Designing a minibinder for 2-hydroxychromene-2-carboxylate isomerase

The surface this binder covers is a patch of helices and loops, rich in nonpolar side chains and dotted with polar and charged ones. It belongs to 2-hydroxychromene-2-carboxylate isomerase from Alphaproteobacteria. All structures and binding outcomes here are computed, not measured.

Target sequence: MKLELFFDCSSPWSYLAFEQAPSVAAELGLDLVYRPVLVGGVFNAVNRSVYDMRENVPSKMAWVAKDLSDWSRATGLAIRFPPPVFPVNSAKAMRACLLLEERGALVAFARAACEAYWARGEDISQEAVLAALCRSIGVDPDTVLPQLGSELWRIRLRANVEELIGRGGFGVPTFFLERDDIYFGVDRLPMIREAVGRARSSGDIR

Starting binder, 72 residues: GDDDIDADELFALARRSKDAEVKRILSGQWDAYMAFLNVDGESEEDDKEWKRIQKTFQKLMRQLRRAIKALQ

Predicted starting complex, target first:
């Protein structure tokens, strides 16, 4: 049974998903598949007028800060919101994730990038930072960084964004259980656990 | 940067505040974050745009620190 995770390192809830999803997938025997996207690409395609309807909602900003503080305390995961460089352009980091997938290094790199940004406040838009992250996971940055401007990785990243949108996604983190059983947010992992339990029990209706 | 209130405590104080200036600053930060989420970051123009938004957010963080400190 496959569980896909669409993510962007510029999202702190994607960082929370990286911390929590592997143990849930291991518990349930799921094949956890990681799908890099740029959340800005998703929002440009699907989001247009919500801001007008919710003008002057200072409670939203305060809620985000509280929510991340609560998650940090509950999980022990260090999250400093906002980081000194906020928001961050994660495009190069996400293209590096795609490149490193072929080497089995996507998860290690994405986790390192999220930790660097959310826990330590390092600017993951900078090639010097990305080079250090490559080295920290045993990858030669000279085999990665020169390729990040390549049309190949831009096209593949855009294709993941388009796929997420076409399957009903509107943000990150987004999970799909099997084909199209969509779950938005790290707080949906208990619902994924319940859905897997139900699917495994449904065979008795025969 | 030069304030002694860490970001977690700062937002906790801001969330409880009924001060109109604090609410205005939080609303401006929300607007900046939403504007950023509409930048996909793949072009040189997008890179310039997220840097402009980043500077706006940082300025609002400094304003928030000052506004909260003034209420204490």
């Amino acid at each position: 049974m496959k569980l896909e995770l669409f993510f962007d390192c510029s999202s702190p809830w994607s960082y929370l998903a990286f911390e929590q999803a592997p143990s849930v997938a291991a518990e349930l025997g799921l094949d956890l598949v990681y799908r890099p996207v740029l959340v800005g690409g998703v929002f440009n395609a699907v989001n247009r007028s919500v801001y007008d309807m919710r003008e002057n909602v200072p409670s939203k900003m305060a809620w985000v800060a509280k929510d991340l503080s609560d998650w940090s305390r509950a999980t022990g995961l260090a999250i400093r919101f906002p980081p000194p460089v906020f928001p961050v352009n994660s495009a190069k980091a996400m293209r590096a994730c795609l490149l490193l997938e072929e080497r089995g290094a996507l998860v290690a790199f994405a986790r390192a990038a999220c930790e660097a940004y959310w826990a330590r406040g390092e600017d993951i838009s900078q090639e010097a930072v990305l080079a250090a992250l490559c080295r920290s996971i045993g990858v030669d940055p000279d085999t990665v960084l020169p390729q990040l401007g390549s049309e190949l990785w831009r096209i593949r990243l855009r294709a993941n964004v388009e796929e997420l949108i076409g399957r009903g996604g509107f943000g990150v983190p987004t999970f799909f259980l099997e084909r199209d059983d969509i779950y938005f947010g790290v707080d949906r992992l208990p619902m994924i656990r319940e859905a897997v339990g139900r699917a495994r029990s449904s065979g008795d209706i025969r | 940067g030069d304030d002694d209130i860490d970001a977690d405590e700062l937002f906790a104080l801001a969330r409880r505040s009924k001060d109109a200036e604090v609410k205005r600053i939080l609303s401006g930060q929300w607007d900046a974050y939403m504007a950023f989420l509409n930048v996909d970051g793949e072009s040189e123009e997008d890179d310039k745009e997220w840097k402009r938004i980043q500077k706006t957010f940082q300025k609002l963080m400094r304003q928030l620190r000052r506004a909260i400190k003034a209420l204490q």

Each round applies swaps to the parent, the best design so far, and only a variant that ranks higher replaces it. Residues belong to the binder unless marked as the target's.

Problem 1. What follows from p.Leu26Pro in helix 2, p.Val39Ile in the loop and p.Phe57Met in helix 3?

Solution. Predicted affinity is far lower, and the variant cannot be placed reliably. In the parent, Leu26 and Phe57 both rest against target Met61. Proline may disrupt helix 2, though the swaps cannot be judged separately.

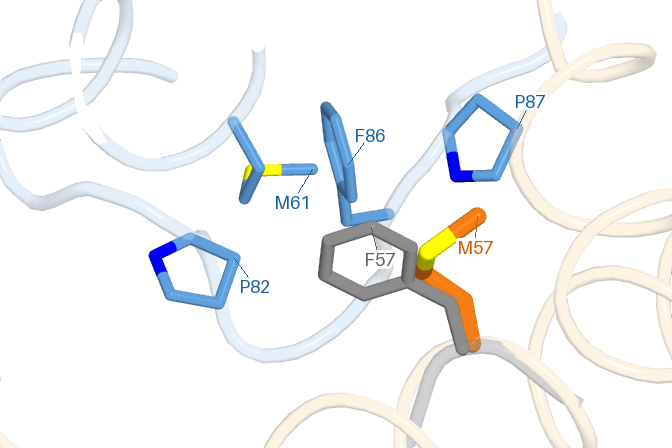
The swap p.Phe57Met, old side chain gray and new orange, with target Met61, Pro82 and Phe86 in blue. Here and below, any dashes link polar atoms that lie close in one sampled model; the text goes by what most predictions agree on, which may be fewer bonds.

Problem 2. How does the design fare with p.Tyr33Leu in helix 2 and p.Val39Thr in the loop?

Solution. It ranks higher and becomes the parent. Leu33 keeps tyrosine's contact with target Phe86 and adds target Met61, while position 39 stays peripheral. Elsewhere, Asp8 gains a hydrogen bond to target Ser69, and Trp30 to target Asp52. Either swap could be responsible.

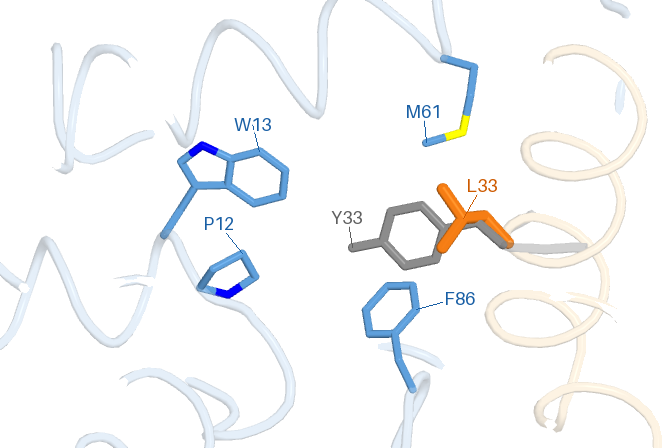
The swap p.Tyr33Leu with target Trp13, Met61 and Phe86.

Problem 3. What do p.Ser27Asp in helix 2 and p.Glu45Leu in helix 3 do?

Solution. They lower predicted affinity. Asp27 forms a hydrogen bond to target Ser59, where serine only grazed the surface, but Lys23 and Leu26 leave target Pro58. Position 45 stays unengaged. The lost packing may outweigh the new bond.

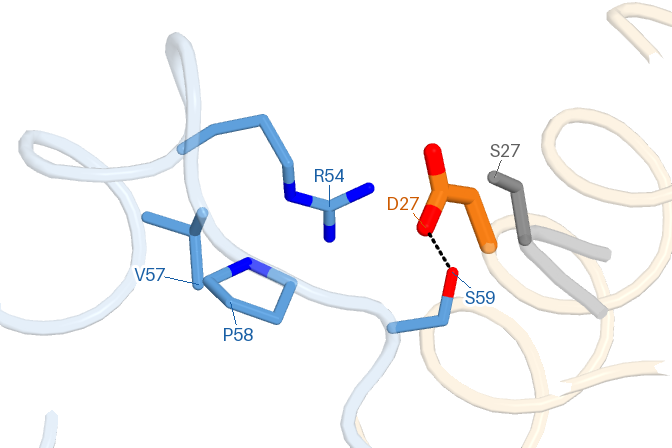
The swap p.Ser27Asp beside target Pro58 and Ser59.

Problem 4. Where do p.Asp8His in helix 1, p.Trp30Glu in helix 2 and p.Glu42Tyr in the loop leave the design?

Solution. It ranks far lower. Trp30 lay against target Val57, Lys60 and Met61, whereas Glu30 pairs with target Arg54 and bonds to target Ser59. Tyr42 finds new packing but gives up a salt bridge to target Arg158. The binder shifts and Leu26 loses its contacts, suggesting that the new interactions cannot replace helix 2's nonpolar fit.

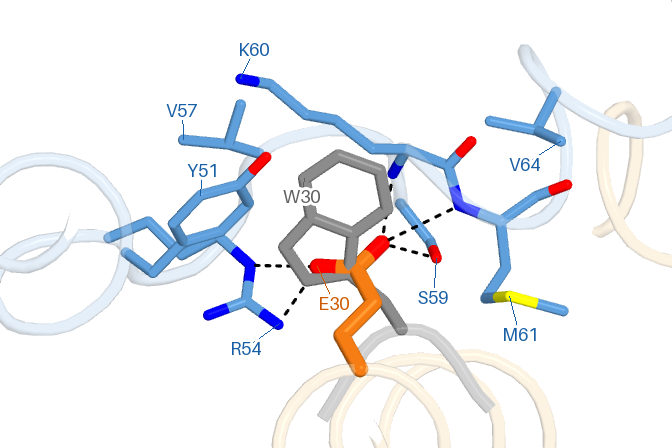
The swap p.Trp30Glu among target Arg54, Ser59, Lys60 and Met61.

Problem 5. What happens with the lysine swaps p.Ser27Lys and p.Glu45Lys?

Solution. Predicted affinity is lower. Lys27 settles against target Val57 and Pro58, and Lys45 finds no lasting partner. Asp31 loses its salt bridge to target Arg54. Added positive charge may be unwelcome near that arginine.

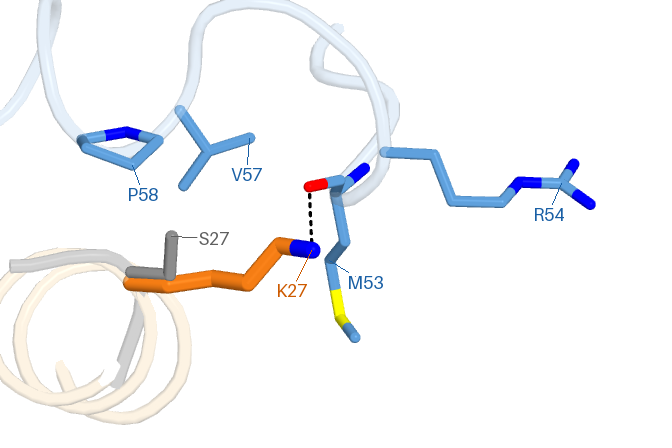
The swap p.Ser27Lys near target Arg54, Val57 and Pro58.

Problem 6. How do p.Glu45Asp, p.Gln54Arg and p.Thr56Leu, all in helix 3, compare with the parent?

Solution. The variant ranks lower. Arg54 retains glutamine's hydrogen bond to the backbone of target Pro87, but its packing moves from that proline to target Val85 and Phe86. Positions 45 and 56 stay unengaged, and Glu42 loses its salt bridge. No single cause stands out.

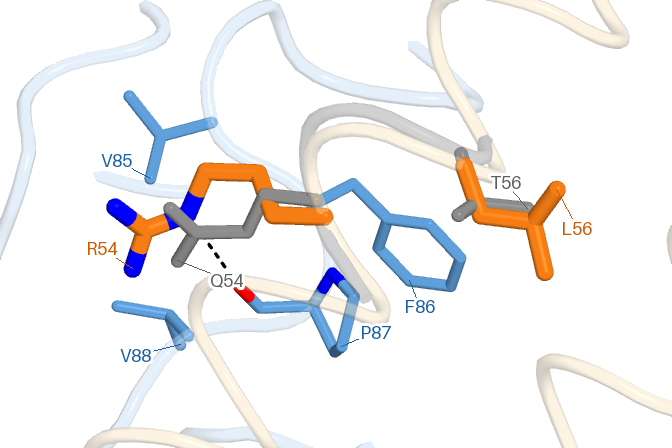
The swaps p.Gln54Arg and p.Thr56Leu with target Val85, Phe86 and Pro87.

Problem 7. What comes of p.Asp8Phe in helix 1 with p.Glu44Asp in helix 3?

Solution. The ranking is essentially unchanged, so the parent stays. Phe8 trades a hydrogen bond to target Ser69 for nonpolar contacts including target Leu68, Ile79 and Phe81. The shorter Asp44 loses salt bridges to target Arg95 and Arg154. Gain and loss may cancel.

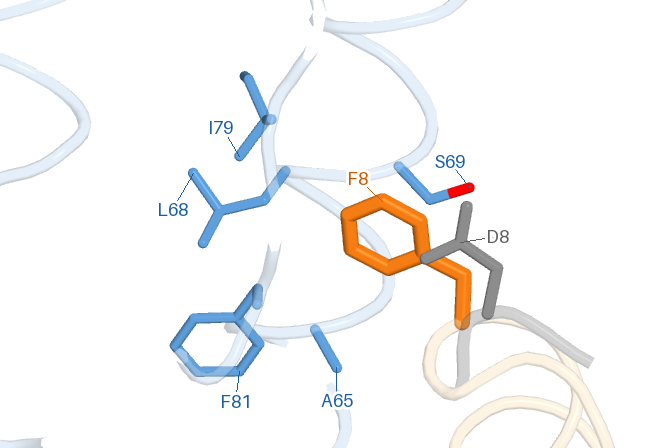
The swap p.Asp8Phe with target Leu68, Ser69, Ile79 and Phe81.

Problem 8. What is the effect of p.Asp31Ser and p.Met34Leu in helix 2, plus p.Gln54Asp?

Solution. Predicted affinity is much lower, with no dependable binding arrangement. Serine cannot reproduce Asp31's salt bridge to target Arg54, while Met34 only brushed target Phe43. Aspartate may be too short to reach the backbone of target Pro87 as Gln54 did.

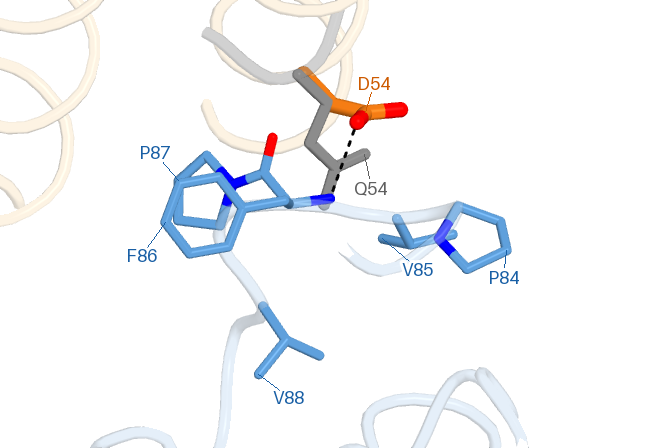
The swap p.Gln54Asp near target Val85, Phe86 and Pro87.

Problem 9. How does p.Met34Asn in helix 2 fare alongside p.Gln58Trp in helix 3?

Solution. The variant ranks about level with the parent, which is kept. Trp58 preserves a hydrogen bond to the backbone of target Pro84 and adds packing there and on target Pro82. Asn34 loses methionine's faint contact, and Glu42's salt bridge disappears, perhaps offsetting any gain.

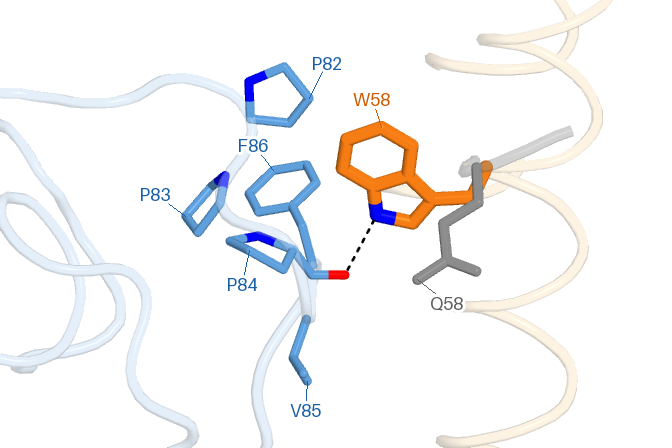
The swap p.Gln58Trp beside target Pro82 and Pro84.

Problem 10. What results from p.Leu37Met in helix 2 with p.Glu44Ile and p.Phe57Pro in helix 3?

Solution. The design ranks far lower, and no convincing complex emerges. Leu37 had contacted target Val39 and Phe43, Glu44 had made salt bridges, and Phe57 had covered target Met61, Pro82 and Phe86. Proline removes that aromatic ring and probably distorts the helix, though all three swaps may contribute.

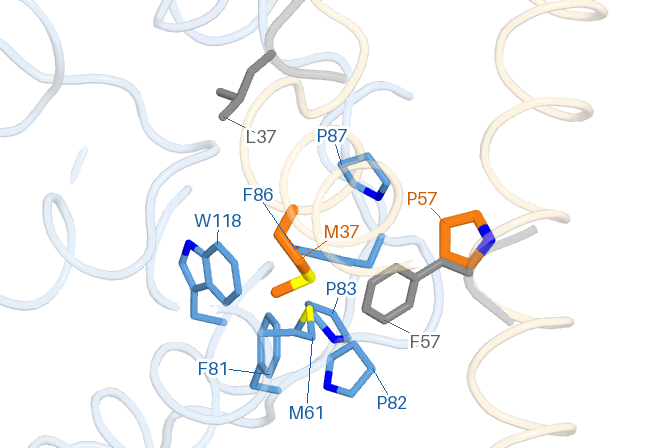
The swaps p.Leu37Met and p.Phe57Pro, overlaid on the parent's pose, with target Met61, Pro82 and Phe86.

Problem 11. What do p.Phe11Ser in helix 1 and p.Ile53Trp in helix 3 bring?

Solution. They bring much lower predicted affinity and leave the binder's placement uncertain. Phe11 had met target Ala65 and Phe81, and Ile53 target Pro87. Small, polar serine may leave a gap, while tryptophan may crowd the target's loop.

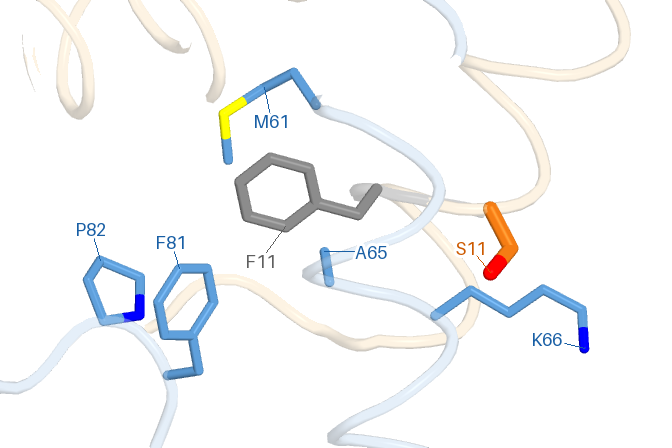
The swap p.Phe11Ser, overlaid on the parent's pose, with target Ala65 and Phe81.

Problem 12. How does a round with p.Ala7Asn in helix 1 and p.Asp31Asn and p.Leu37Val in helix 2 turn out?

Solution. Predicted affinity is higher, and all three swaps carry forward. Asn7 makes a hydrogen bond to the backbone of target Phe81, which alanine's side chain cannot do. Asn31 gives up the salt bridge to target Arg54, and Val37 keeps target Phe43 but loses target Val39. The new bond, with added packing by Phe11, Leu33 and Phe36, plausibly outweighs these losses.

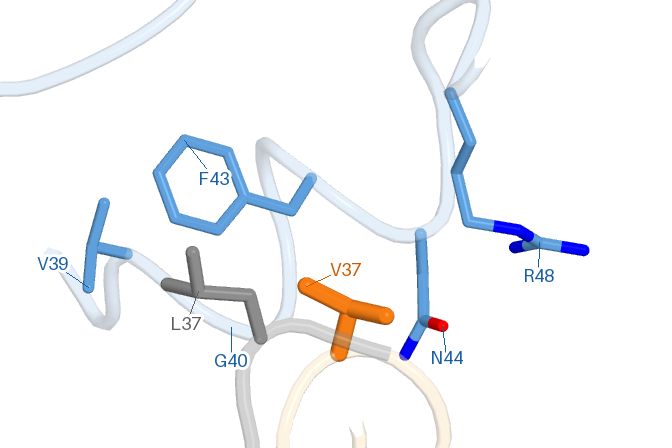
The swap p.Leu37Val with target Val39 and Phe43.

Problem 13. What happens when the reversal p.Leu33Tyr joins p.Trp50Ile in helix 3?

Solution. This variant ranks higher and takes over as parent. Tyr33 holds target Phe86 but loses target Pro87. Ile50 keeps only target Asn89, where tryptophan also reached target Pro87 and Val88. Small gains elsewhere come with losses, so the contacts do not readily explain the result.

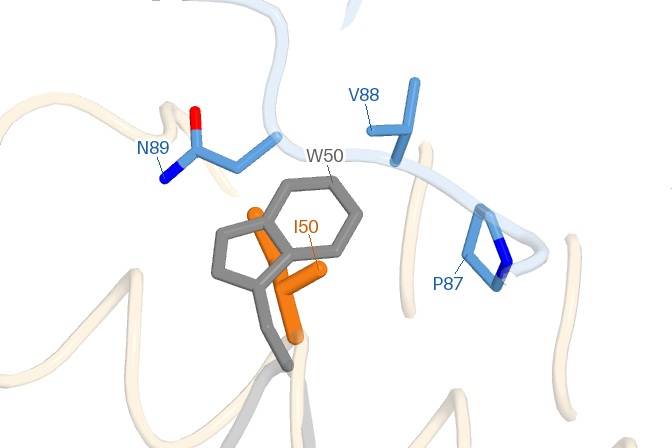
The swap p.Trp50Ile with target Pro87, Val88 and Asn89.

Problem 14. Where do p.Val37Leu, the loop swap p.Asp40Glu and p.Gln58Ala lead?

Solution. They lead to higher predicted affinity and a new parent. Leu37 again spans target Val39 and Phe43, a possible source of the gain. Glu40 skims the surface as aspartate did. Ala58 drops the hydrogen bond to target Pro84, which therefore seems dispensable.

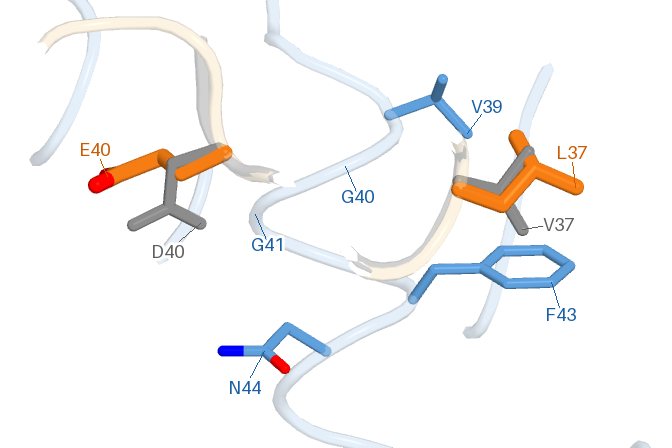
The swaps p.Val37Leu and p.Asp40Glu with target Val39, Gly40 and Phe43.

Problem 15. What is the outcome of p.Phe36Asp in helix 2 and p.Glu42Arg in the loop?

Solution. The pair ranks far lower. Glu42 had touched target Leu38 and formed a salt bridge with target Arg95, and Arg42 does neither. Asp36 still meets target Pro87, but offers a charge in place of an aromatic ring. Both charge repulsion and the cost of burying aspartate are plausible causes.

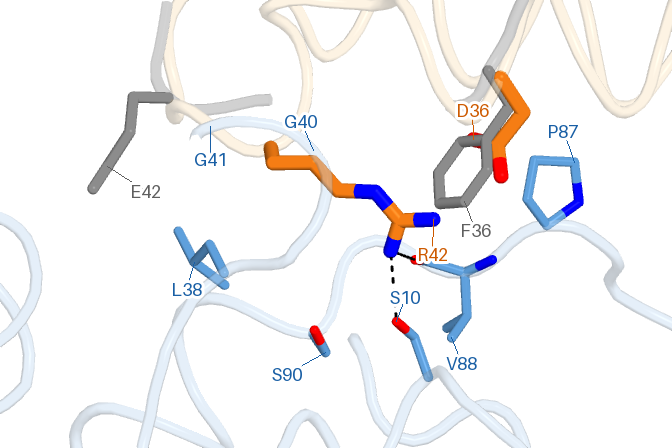
The swaps p.Glu42Arg and p.Phe36Asp, with the parent overlaid on the new pose, near target Leu38 and Pro87.

Problem 16. How do p.Lys23Glu and p.Leu37Pro in helix 2 perform with p.Ile50Ala?

Solution. Predicted affinity comes out lower. Glu23 still touches target Pro58, but Pro37 loses target Val39 and Phe43, and Ala50 loses target Asn89. Hydrogen bonds from Gly41 and Asp47 to that asparagine also vanish, suggesting that this whole region loosens.

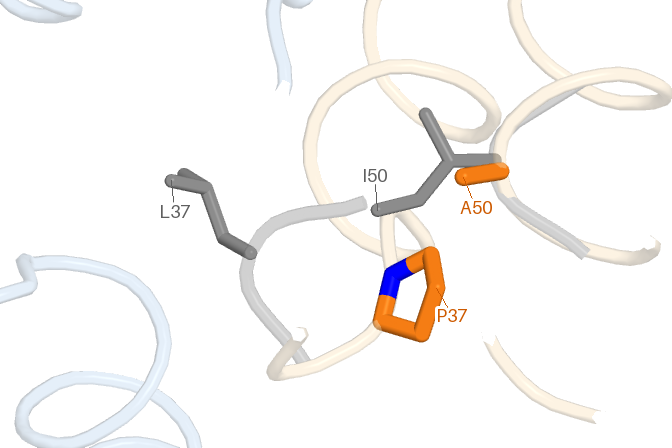
The swaps p.Leu37Pro and p.Ile50Ala, with the parent overlaid on the new pose.

Problem 17. What follows from p.Phe11Leu together with p.Leu37Ala?

Solution. The design ranks lower. Leu11 keeps target Ala65 but exchanges target Met61 and Pro82 for target Phe81, and Ala37 reaches only target Phe43. Asp8 also loses its hydrogen bond. Smaller side chains probably fill these sites less well, though neither swap is tested alone.

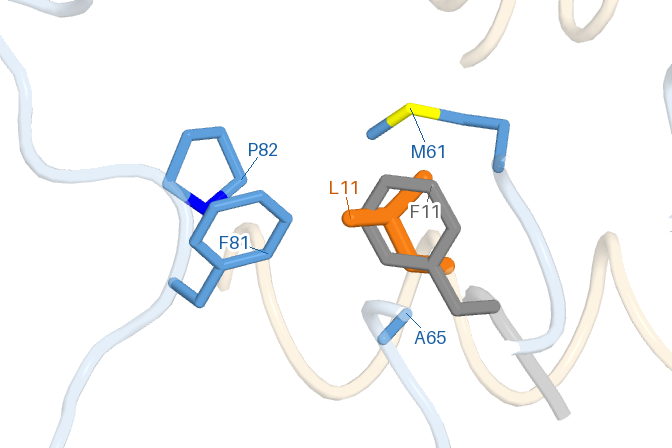
The swap p.Phe11Leu with target Met61, Ala65, Phe81 and Pro82.

The best design comes from round 14 and ranks far higher than the start. It carries p.Ala7Asn, p.Asp31Asn, p.Val39Thr, p.Asp40Glu, p.Trp50Ile and p.Gln58Ala.

Final sequence: GDDDIDNDELFALARRSKDAEVKRILSGQWNAYMAFLNTEGESEEDDKEIKRIQKTFAKLMRQLRRAIKALQ

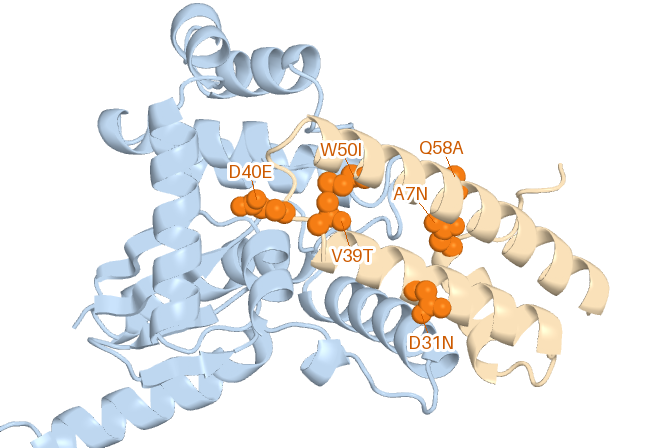
The final complex, target pale blue and binder pale orange, with side chains that differ from the start as orange spheres.

Because swaps always came in groups, the target's preferences are inferences. The predictions favor a nonpolar core: Phe11, Leu26, Trp30 and Phe57 around target Met61, tyrosine or leucine at position 33 on target Phe86, Phe36 and Ile53 on target Pro87, and Leu37 on target Val39 and Phe43. Around it, they favor the amides Asn7 and Gln54 for bonding to the target's backbone, acidic Glu42 near target Arg95, and Asp47 and Ile50 at target Asn89. They disfavor proline within the helices, small or charged replacements in the core, either charge at position 27, and positive charge at position 42.